The target was a DUF5318 domain-containing protein from Actinomycetota.

Target sequence: MLATVDYTLAKRALLNDVRTGMTSWTDVCDAHPELMRAAKHVGESSRRDCPVCSKTKLRLVTYVYGDGLREENGRVWPLDVGLSMAADRPGSWCYVVEVCVECQWNHLSEAFVARAV

Starting nanobody binder (each chain numbered sequentially): QVQLVETGGGLVQPGGSLRLSCAASGFTFRYELMGWARQVPGKGLEWVSYILNEEQIIYQDSVKGRFTISRDNAKSTVYLQMNSLKPEDTAVYYCATRLAGRGGPPGPPSWGQGTQVTVSS

Co-folded model of the target and the binder:
Amino acid sequence: MLATVDYTLAKRALLNDVRTGMTSWTDVCDAHPELMRAAKHVGESSRRDCPVCSKTKLRLVTYVYGDGLREENGRVWPLDVGLSMAADRPGSWCYVVEVCVECQWNHLSEAFVARAV
Amino acid sequence: QVQLVETGGGLVQPGGSLRLSCAASGFTFRYELMGWARQVPGKGLEWVSYILNEEQIIYQDSVKGRFTISRDNAKSTVYLQMNSLKPEDTAVYYCATRLAGRGGPPGPPSWGQGTQVTVSS
């Protein structure tokens, strides 16, 4: 069974700080070239508009991390594969990152981790 | 530079309580997933509890109902209240964060140096 962390409220708090000027939009639209390439080439479709620029739908990039993964650690996977990998390896984390390919907005959307038992 | 400093460990009898604290710096604390993992002697590292906010809290099954995680964003501090402690809770407890990512792929977790909790008669 996977435990789930939903970043919706954390994302909204960050975006509010951007709207009020507490945080610069350039500090949140800062996707590195590696993440941008993943989003463009292997990212999965979503129905959500970019919350910063509104020019396109967000791409979803799924990463899996865990000490026992060795060469698979930190690689990009389809969501269903990533969830299965995390479910099969207690302590491994599956992260879904939303990315805007137009303005480089990026944020965690969800994180998943298997319970030991 | 991320820094996580744990305090509050010690020796306690079965059934006792301890409260761990973790002071964090080097990142915007209120945005980040904070939590605890533990290293049980002879076993690998296991996650214990994580908190993003009051609605997004996860617990490992072995501690649910006995441990309570909380955070104080004004003090950049995360807490673990551990009640009804058992000998199998004996471990080094590490404060941990999983940064949301500042432009790159999510990274590995950042850890503190750990605090020893020993539950023994």
């Amino acid at each position: 069974m996977l435990a789930t962390v939903d970043y919706t409220l954390a994302k909204r708090a960050l975006l509010n700080d951007v709207r009020t000027g507490m945080t610069s939009w350039t500090d949140v639209c800062d996707a590195h070239p590696e993440l941008m390439r993943a989003a463009k080439h292997v990212g999965e479709s979503s129905r959500r508009d970019c919350p910063v620029c509104s020019k396109t739908k967000l791409r979803l990039v799924t990463y899996v991390y865990g000490d026992g993964l060795r060469e698979e650690n930190g690689r990009v996977w389809p969501l269903d594969v990533g969830l299965s990998m995390a479910a099969d390896r207690p302590g491994s984390w599956c992260y879904v990152v939303e990315v805007c390919v137009e303005c480089q907005w990026n944020h965690l959307s969800e994180a998943f981790v298997a319970r030991a038992v | 530079q991320v820094q996580l400093v744990e305090t509050g460990g010690g020796l306690v009898q079965p059934g006792g309580s301890l409260r761990l604290s973790c002071a964090a710096s080097g990142f915007t604390f209120r945005y980040e997933l904070m939590g605890w993992a533990r290293q049980v002697p002879g076993k690998g590292l296991e996650w214990v509890s994580y908190i993003l906010n009051e609605e997004q809290i996860i617990y490992q099954d072995s501690v649910k109902g006995r441990f309570t995680i909380s955070r104080d964003n004004a003090k950049s501090t995360v807490y673990l209240q551990m009640n009804s402690l058992k000998p199998e809770d004996t471990a080094v407890y590490y404060c941990a964060t999983r940064l949301a990512g500042r432009g790159g792929p999510p990274g590995p977790p950042s850890w503190g140096q750990g605090t020893q909790v020993t539950v023994s008669s």

All structures and outcomes here were computed rather than measured, so they are plausible predictions that remain untested.

## Mutant 1: R98Y and P105L

The CDR3 swaps R98Y and P105L were predicted to impair binding severely, so the starting design remained the current lead. The binder's Arg98 had rested against target Trp93 and Tyr95 and hydrogen-bonded to Tyr95. Tyrosine kept the packing but bonded to Trp93 instead. Leu105 added target His32 and Leu35 to the proline's partners, Glu34 and Tyr63. Farther away, binder Ile58 and Gln60 lost contacts, suggesting that the local gains came at a cost to the overall fit.

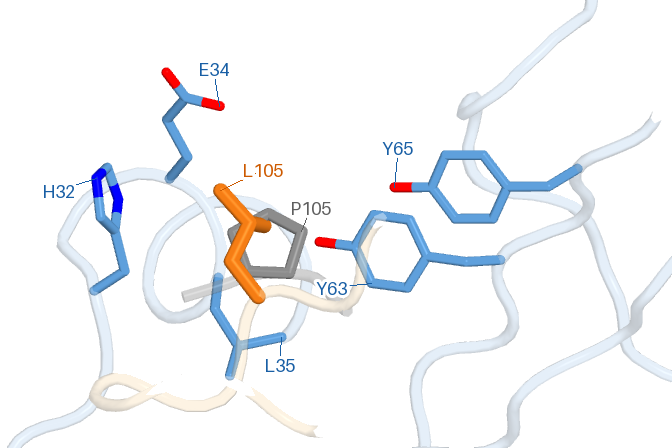
P105L near target His32, Glu34, Leu35, Tyr63 and Tyr65, with the old side chain gray, the new one orange and target residues blue. The close-ups each come from a single predicted structure, whose polar contacts are dashed; only those that persist from model to model count as bonds in the text.

## Mutant 2: Y50F and G103D

With Y50F in CDR2 and G103D in CDR3, computed binding went down sharply. The binder's Phe50 lay against target Trp93 just as tyrosine had. Its Gly103 had made backbone hydrogen bonds to target His32 and Asn106, whereas aspartate only grazed His32. Glycine allows close approaches that other residues cannot, making its loss the likelier cause, although the pairing left this unproven.

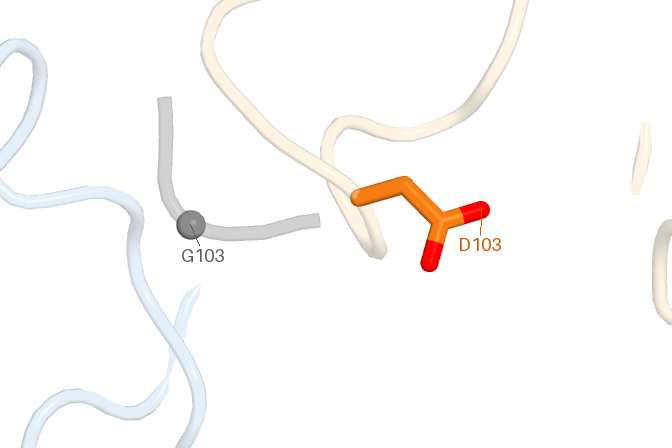
G103D, with the old binder laid onto the new pose and no target residue near enough to draw.

## Mutant 3: R98V and P105A

Two smaller CDR3 side chains came in with R98V and P105A, and the modelled interface deteriorated greatly. The binder's Val98 still touched target Trp93 and Tyr95 but had no polar group for a hydrogen bond. Ala105 kept target Tyr63 and lost Glu34. Binder Pro108 and Pro109 gained contacts while Trp47, Ile58 and Tyr59 lost some, as though the nanobody had shifted.

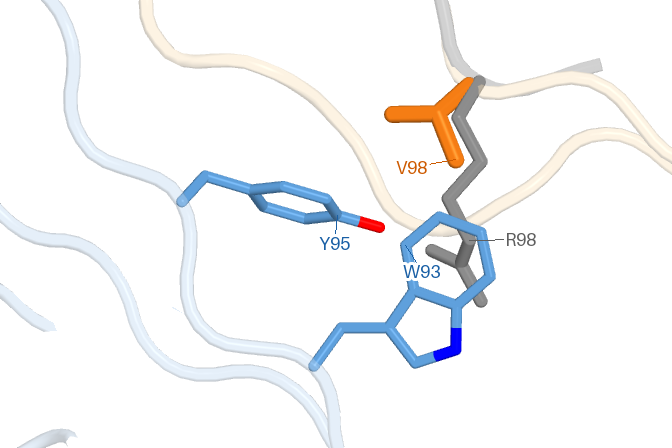
R98V beside target Trp93 and Tyr95.

## Mutant 4: G103V and P105F

Predicted affinity fell when G103V was combined with P105F. The binder's Val103 made no lasting contact, giving up glycine's hydrogen bonds to target His32 and Asn106. Phe105 spread across target His32, Leu35 and Tyr63 but left Glu34. Whatever the aromatic ring contributed, it apparently did not make up for the lost contacts.

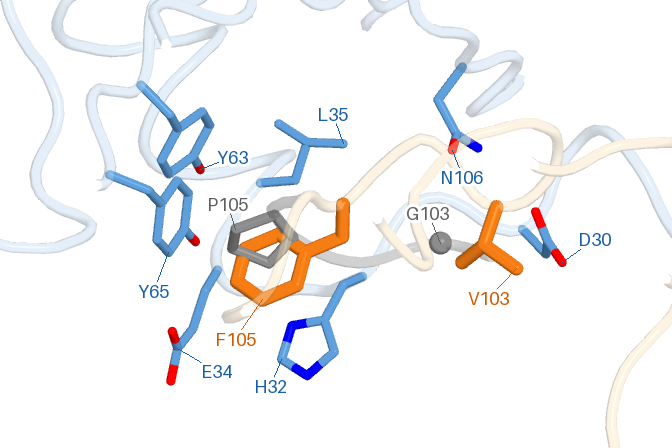
G103V and P105F among target Asp30, His32, Glu34, Leu35, Tyr63, Tyr65 and Asn106.

## Mutant 5: Q56I

The lone CDR2 swap Q56I sent computed binding far down. The binder's Gln56 had leaned against target Asp6 and hydrogen-bonded to its backbone, in a strand near the start of the chain. With isoleucine, the complex could not be modelled reliably. A hydrocarbon side chain cannot replace that bond and probably made a poor neighbour for an aspartate.

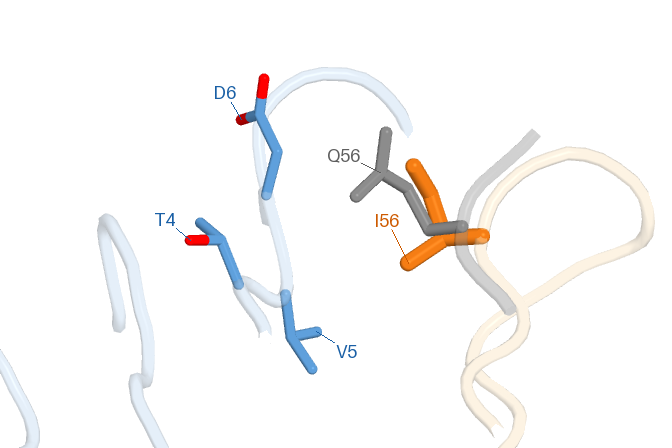
Q56I next to target Thr4, Val5 and Asp6.

## Mutant 6: L52I

L52I, also in CDR2, was predicted to impair binding heavily. The binder's Leu52 had nestled against target Val5, Tyr7 and Ala10, while the mutant had no dependable placement on the target. Isoleucine is equally large and similarly hydrophobic but branches nearer the backbone, so shape seemed to matter here.

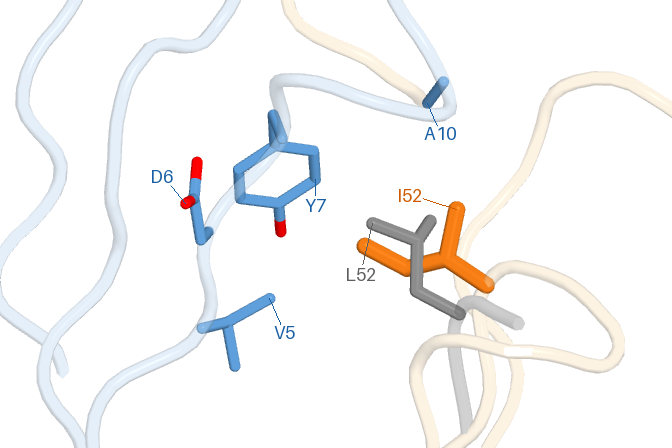
L52I with target Val5, Asp6, Tyr7 and Ala10.

## Mutant 7: L52F

L52F put an aromatic ring at the same position, and predicted affinity fell steeply. Again, no trustworthy complex emerged to show what replaced leucine's contacts. Taken with the isoleucine result, this suggested that the patch around target Val5 and Tyr7 tolerated neither different branching nor extra bulk.

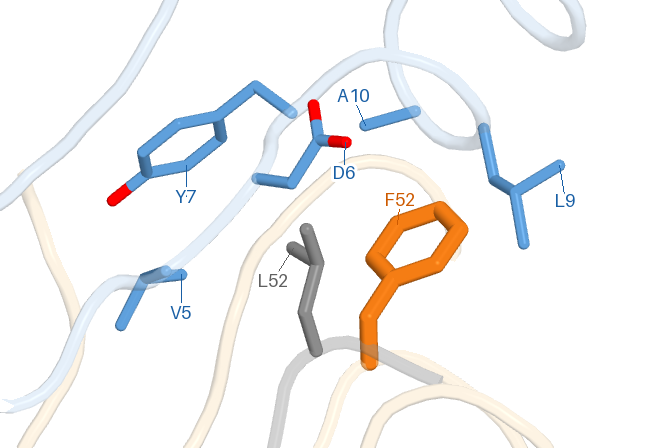
L52F with target Val5, Asp6, Tyr7, Leu9 and Ala10.

## Mutant 8: R102K and G103A

After the adjacent CDR3 swaps R102K and G103A, the modelled interface deteriorated. The binder's Arg102 had only brushed target Asp27, Asp30 and His32, and lysine gained a hydrogen bond to the Asp27 backbone. Ala103, however, lost glycine's bonds and merely skimmed target Asp30 and Asn106. Even a methyl group may have been too much there, though the lysine could have shared responsibility.

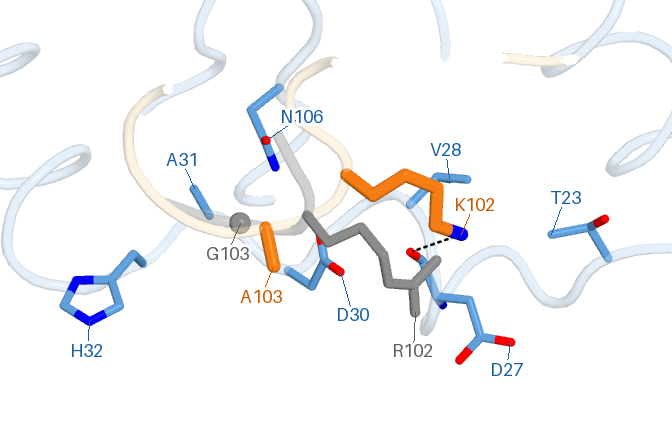
R102K and G103A near target Asp27, Val28, Asp30, Ala31, His32 and Asn106.

## Mutant 9: R30W and Y50R

Pairing R30W in CDR1 with Y50R in CDR2 brought a large fall in predicted affinity. The binder's Arg30 had formed a salt bridge with target Asp17, and its Tyr50 had lain against target Trp93. The mutant's binding position was too uncertain to interpret. Tryptophan could not keep the salt bridge and arginine put a charge in place of an aromatic ring, but their effects could not be separated.

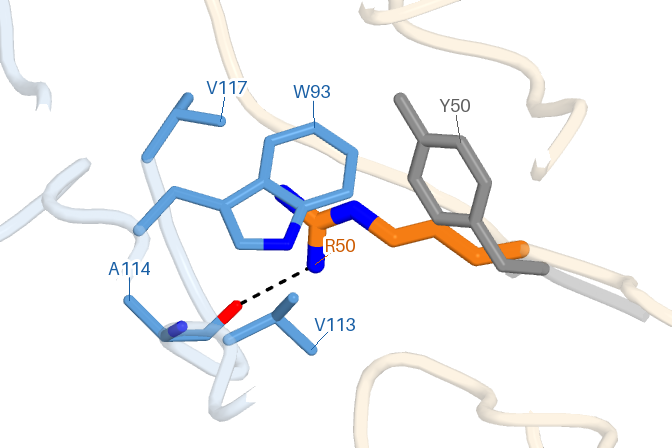
Y50R near target Trp93, Val113, Ala114 and Val117.

## Mutant 10: R98P

R98P alone made the modelled interface deteriorate markedly. Proline still met target Trp93 and Tyr95 but lost the hydrogen bond to Tyr95. Despite some new packing elsewhere, binder Trp47 and Tyr59 also lost their bonds to target Ala114 and Arg115. As with tyrosine and valine, simply touching the aromatic pair seemed no substitute for arginine.

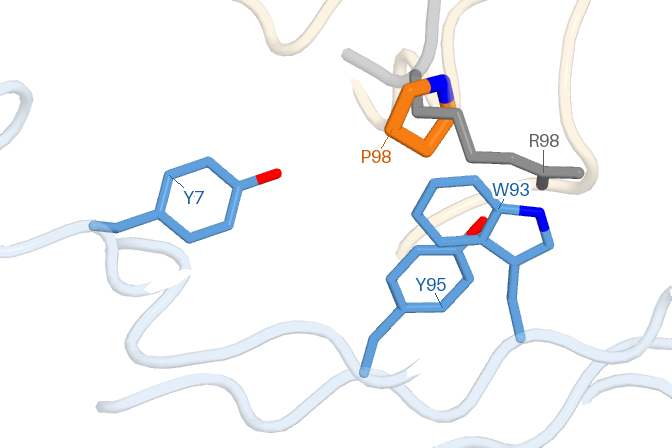
R98P beside target Tyr7, Trp93 and Tyr95.

## Mutant 11: L33I and P105G

L33I in CDR1, together with P105G in CDR3, was predicted to impair binding greatly. The binder's Leu33 had bridged target Val5 and Trp93, and its Pro105 had sat against target Glu34 and Tyr63. The mutant could not be placed with confidence. Altered branching might have spoiled the first site, glycine might have loosened the loop at the second, or both.

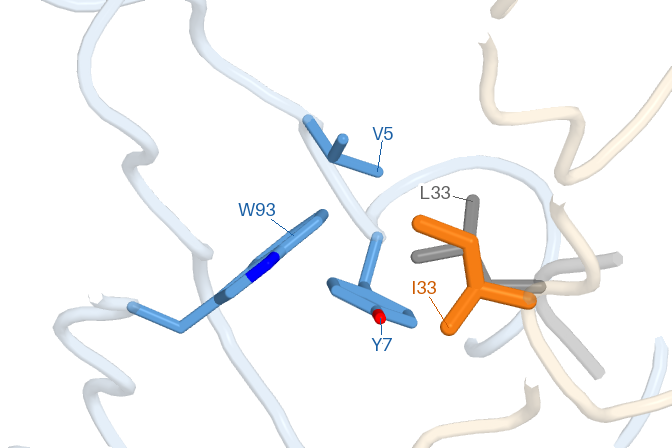
L33I near target Val5, Tyr7 and Trp93.

## Mutant 12: R30H

With R30H in CDR1, computed binding stayed about level, and the swap was not kept. The shorter, mostly uncharged histidine made only glancing contact with target Asp17, on a helix, where arginine had formed a salt bridge. That bridge therefore appeared to contribute little, perhaps because water competed for both charges.

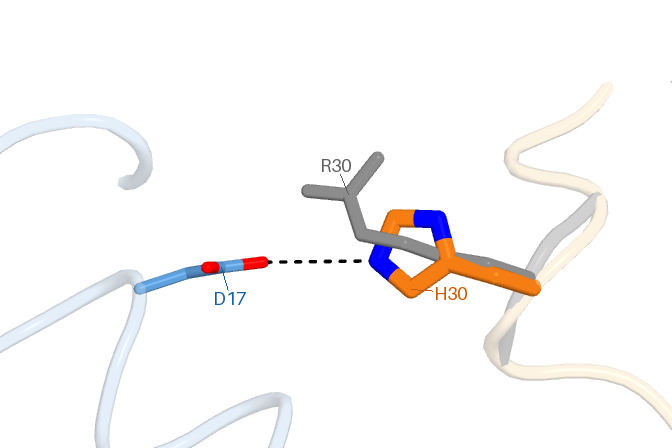
R30H opposite target Asp17.

## Mutant 13: R98D

Computed binding went down a long way with the charge reversal R98D. Aspartate retained the packing against target Trp93 and Tyr95 and the hydrogen bond to Tyr95, and added a bond to Tyr7. Meanwhile, binder Gln56, Tyr59 and Gln60 lost contacts. The Tyr95 bond alone thus could not explain the preference for arginine. Its reach or its positive charge, which suits aromatic rings, would fit all the substitutions at this position.

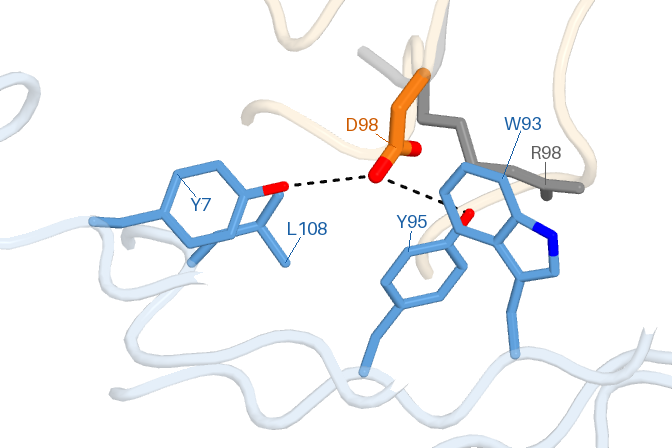
R98D among target Tyr7, Trp93, Tyr95 and Leu108.

## Mutant 14: L33V

When L33V shortened this CDR1 side chain, predicted affinity fell drastically. No reliable complex was found, whereas leucine had spanned target Val5 and Trp93. Valine branches next to the backbone, like the isoleucine tried earlier, so both may have lacked the reach to fill that hydrophobic gap.

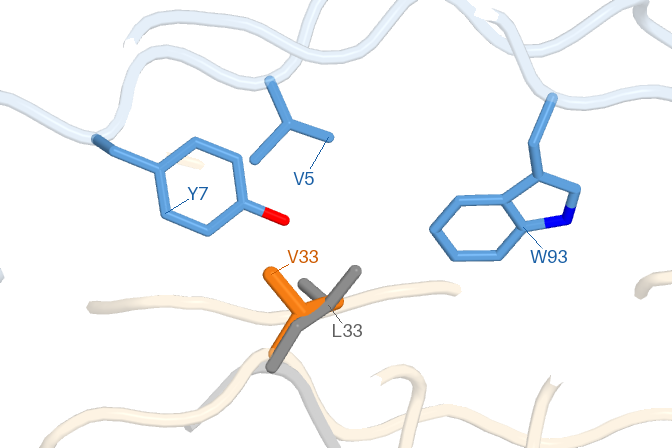
L33V near target Val5, Tyr7 and Trp93.

## Mutant 15: Y31F and G107L

Y31F in CDR1 and G107L in CDR3 were predicted to improve binding, and this mutant became the current lead. The binder's Tyr31 had touched target Leu14 and hydrogen-bonded to Asp17, while phenylalanine, lacking the hydroxyl, rested on Ala13 instead. Binder Gly107 had lightly brushed target Tyr65, and leucine found no steady partner. Binder Leu52 and Arg98 also lost some packing. The contacts did not explain the gain, and neither swap could be credited alone.

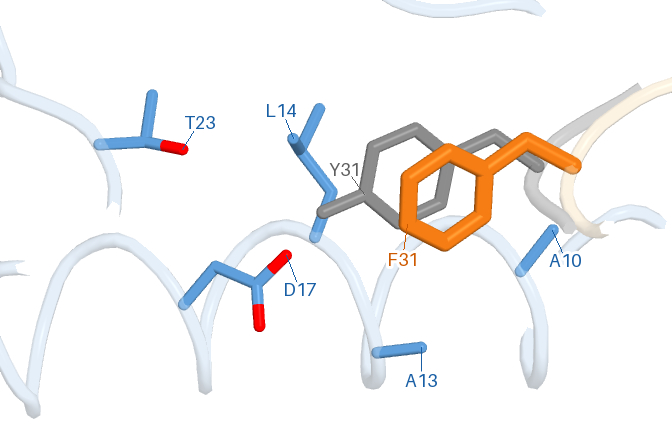
Y31F alongside target Ala10, Ala13, Leu14, Asp17 and Thr23.

## Mutant 16: Y59I and G103E

Adding Y59I in CDR2 and G103E in CDR3 to the current lead made the modelled interface deteriorate badly. The binder's Ile59 formed a backbone hydrogen bond to target Arg115, which tyrosine had only grazed in that lead. Glu103 lost the bonds to target His32 and Asn106. Every replacement for this glycine had now done the same, implicating the added side chain, although none was tested alone.

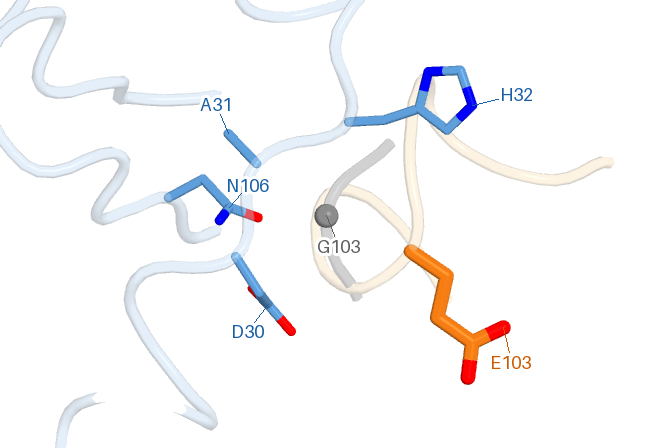
G103E near target Asp30, Ala31, His32 and Asn106.

## Mutant 17: F31S

Predicted affinity rose with F31S, which gave a new current lead that still carried Leu107. Serine gave up phenylalanine's contact with target Ala13 and made no persistent one of its own. Instead, the binder's framework residues Glu46, Trp47 and Gln60 closed against target Val117. Removing the ring may have let the nanobody settle toward that end of the target chain.

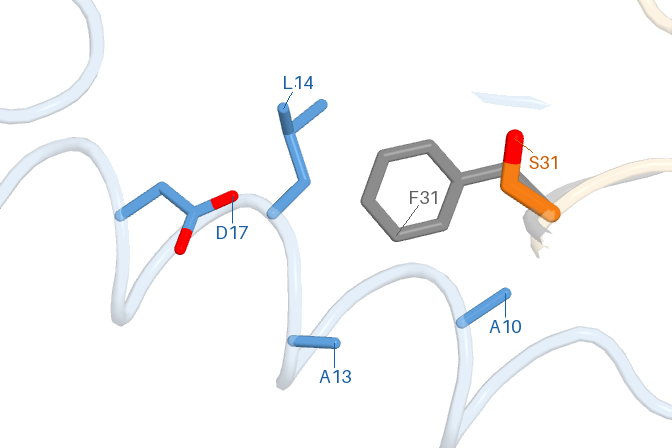
F31S facing target Ala10, Ala13, Leu14 and Asp17.

## Mutant 18: P106E

The CDR3 swap P106E drove computed binding down sharply from the current lead. The binder's Pro106 had sat among target Tyr63, Tyr65, Tyr95 and Val97, with a backbone hydrogen bond to Tyr65. Glutamate held none of these contacts, probably because a flexible, charged side chain suited this aromatic surface poorly. New contacts from binder Glu55 and Arg102 did not compensate, and the framework lost its hold on target Val117.

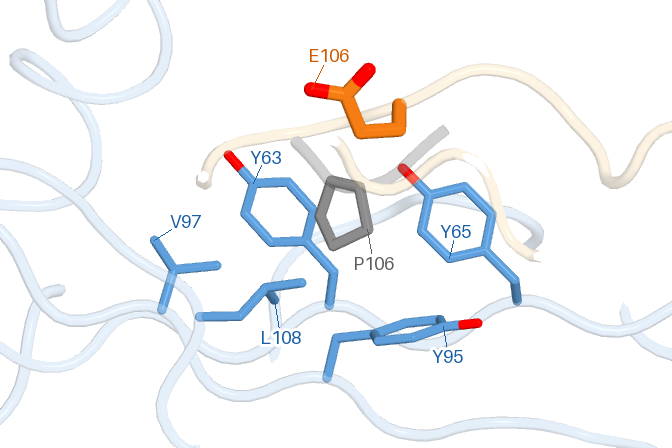
P106E near target Tyr63, Tyr65, Tyr95, Val97 and Leu108.

## The final design

Mutant 17 was the best overall, differing from the start by Y31S and G107L. Its interface was modelled with confidence, and its predicted affinity was far higher than that of the starting design.

Final sequence: QVQLVETGGGLVQPGGSLRLSCAASGFTFRSELMGWARQVPGKGLEWVSYILNEEQIIYQDSVKGRFTISRDNAKSTVYLQMNSLKPEDTAVYYCATRLAGRGGPPLPPSWGQGTQVTVSS

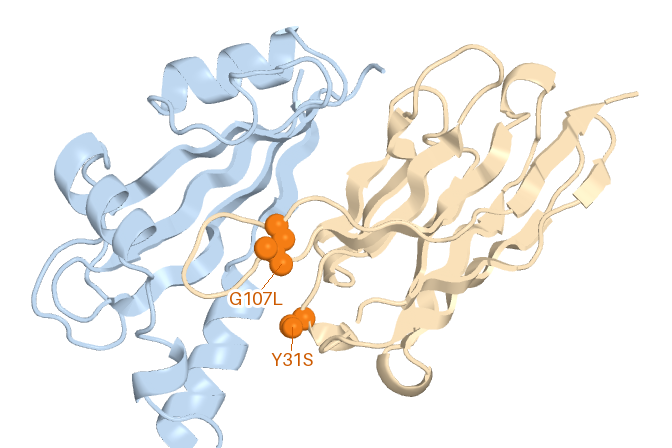
The final complex, with the target pale blue, the binder pale orange and the side chains that differ from the start as orange spheres.

## What the target wanted

The predictions favored close hydrophobic packing against the target's strands. On the binder, that meant leucine at 33 against target Val5 and Trp93, leucine at 52 against Val5 and Tyr7, and proline at 106 in the tyrosine-rich patch. Binder Trp47, Tyr50, Ile58 and Pro105 extended this surface, with the framework covering target Arg115 and Val117.

The favored polar anchors were binder Gln56 at the backbone of target Asp6 and binder Arg98 at target Trp93 and Tyr95. Glycine appeared best at 103, where its backbone could bond to target His32 and Asn106. Beside it, the final design's Arg102 formed a salt bridge with target Asp30. At binder position 31, a small serine was preferred to an aromatic ring, and bonds to target Asp17 seemed dispensable. Leu107 was carried along without evidence of a benefit of its own.

The predictions argued against reshaping the binder's leucines at 33 and 52, making 56 hydrophobic, replacing Arg98, adding a side chain at 103 or putting an acid at 106. They favored preserving the fit of the whole interface over adding contacts at any one site.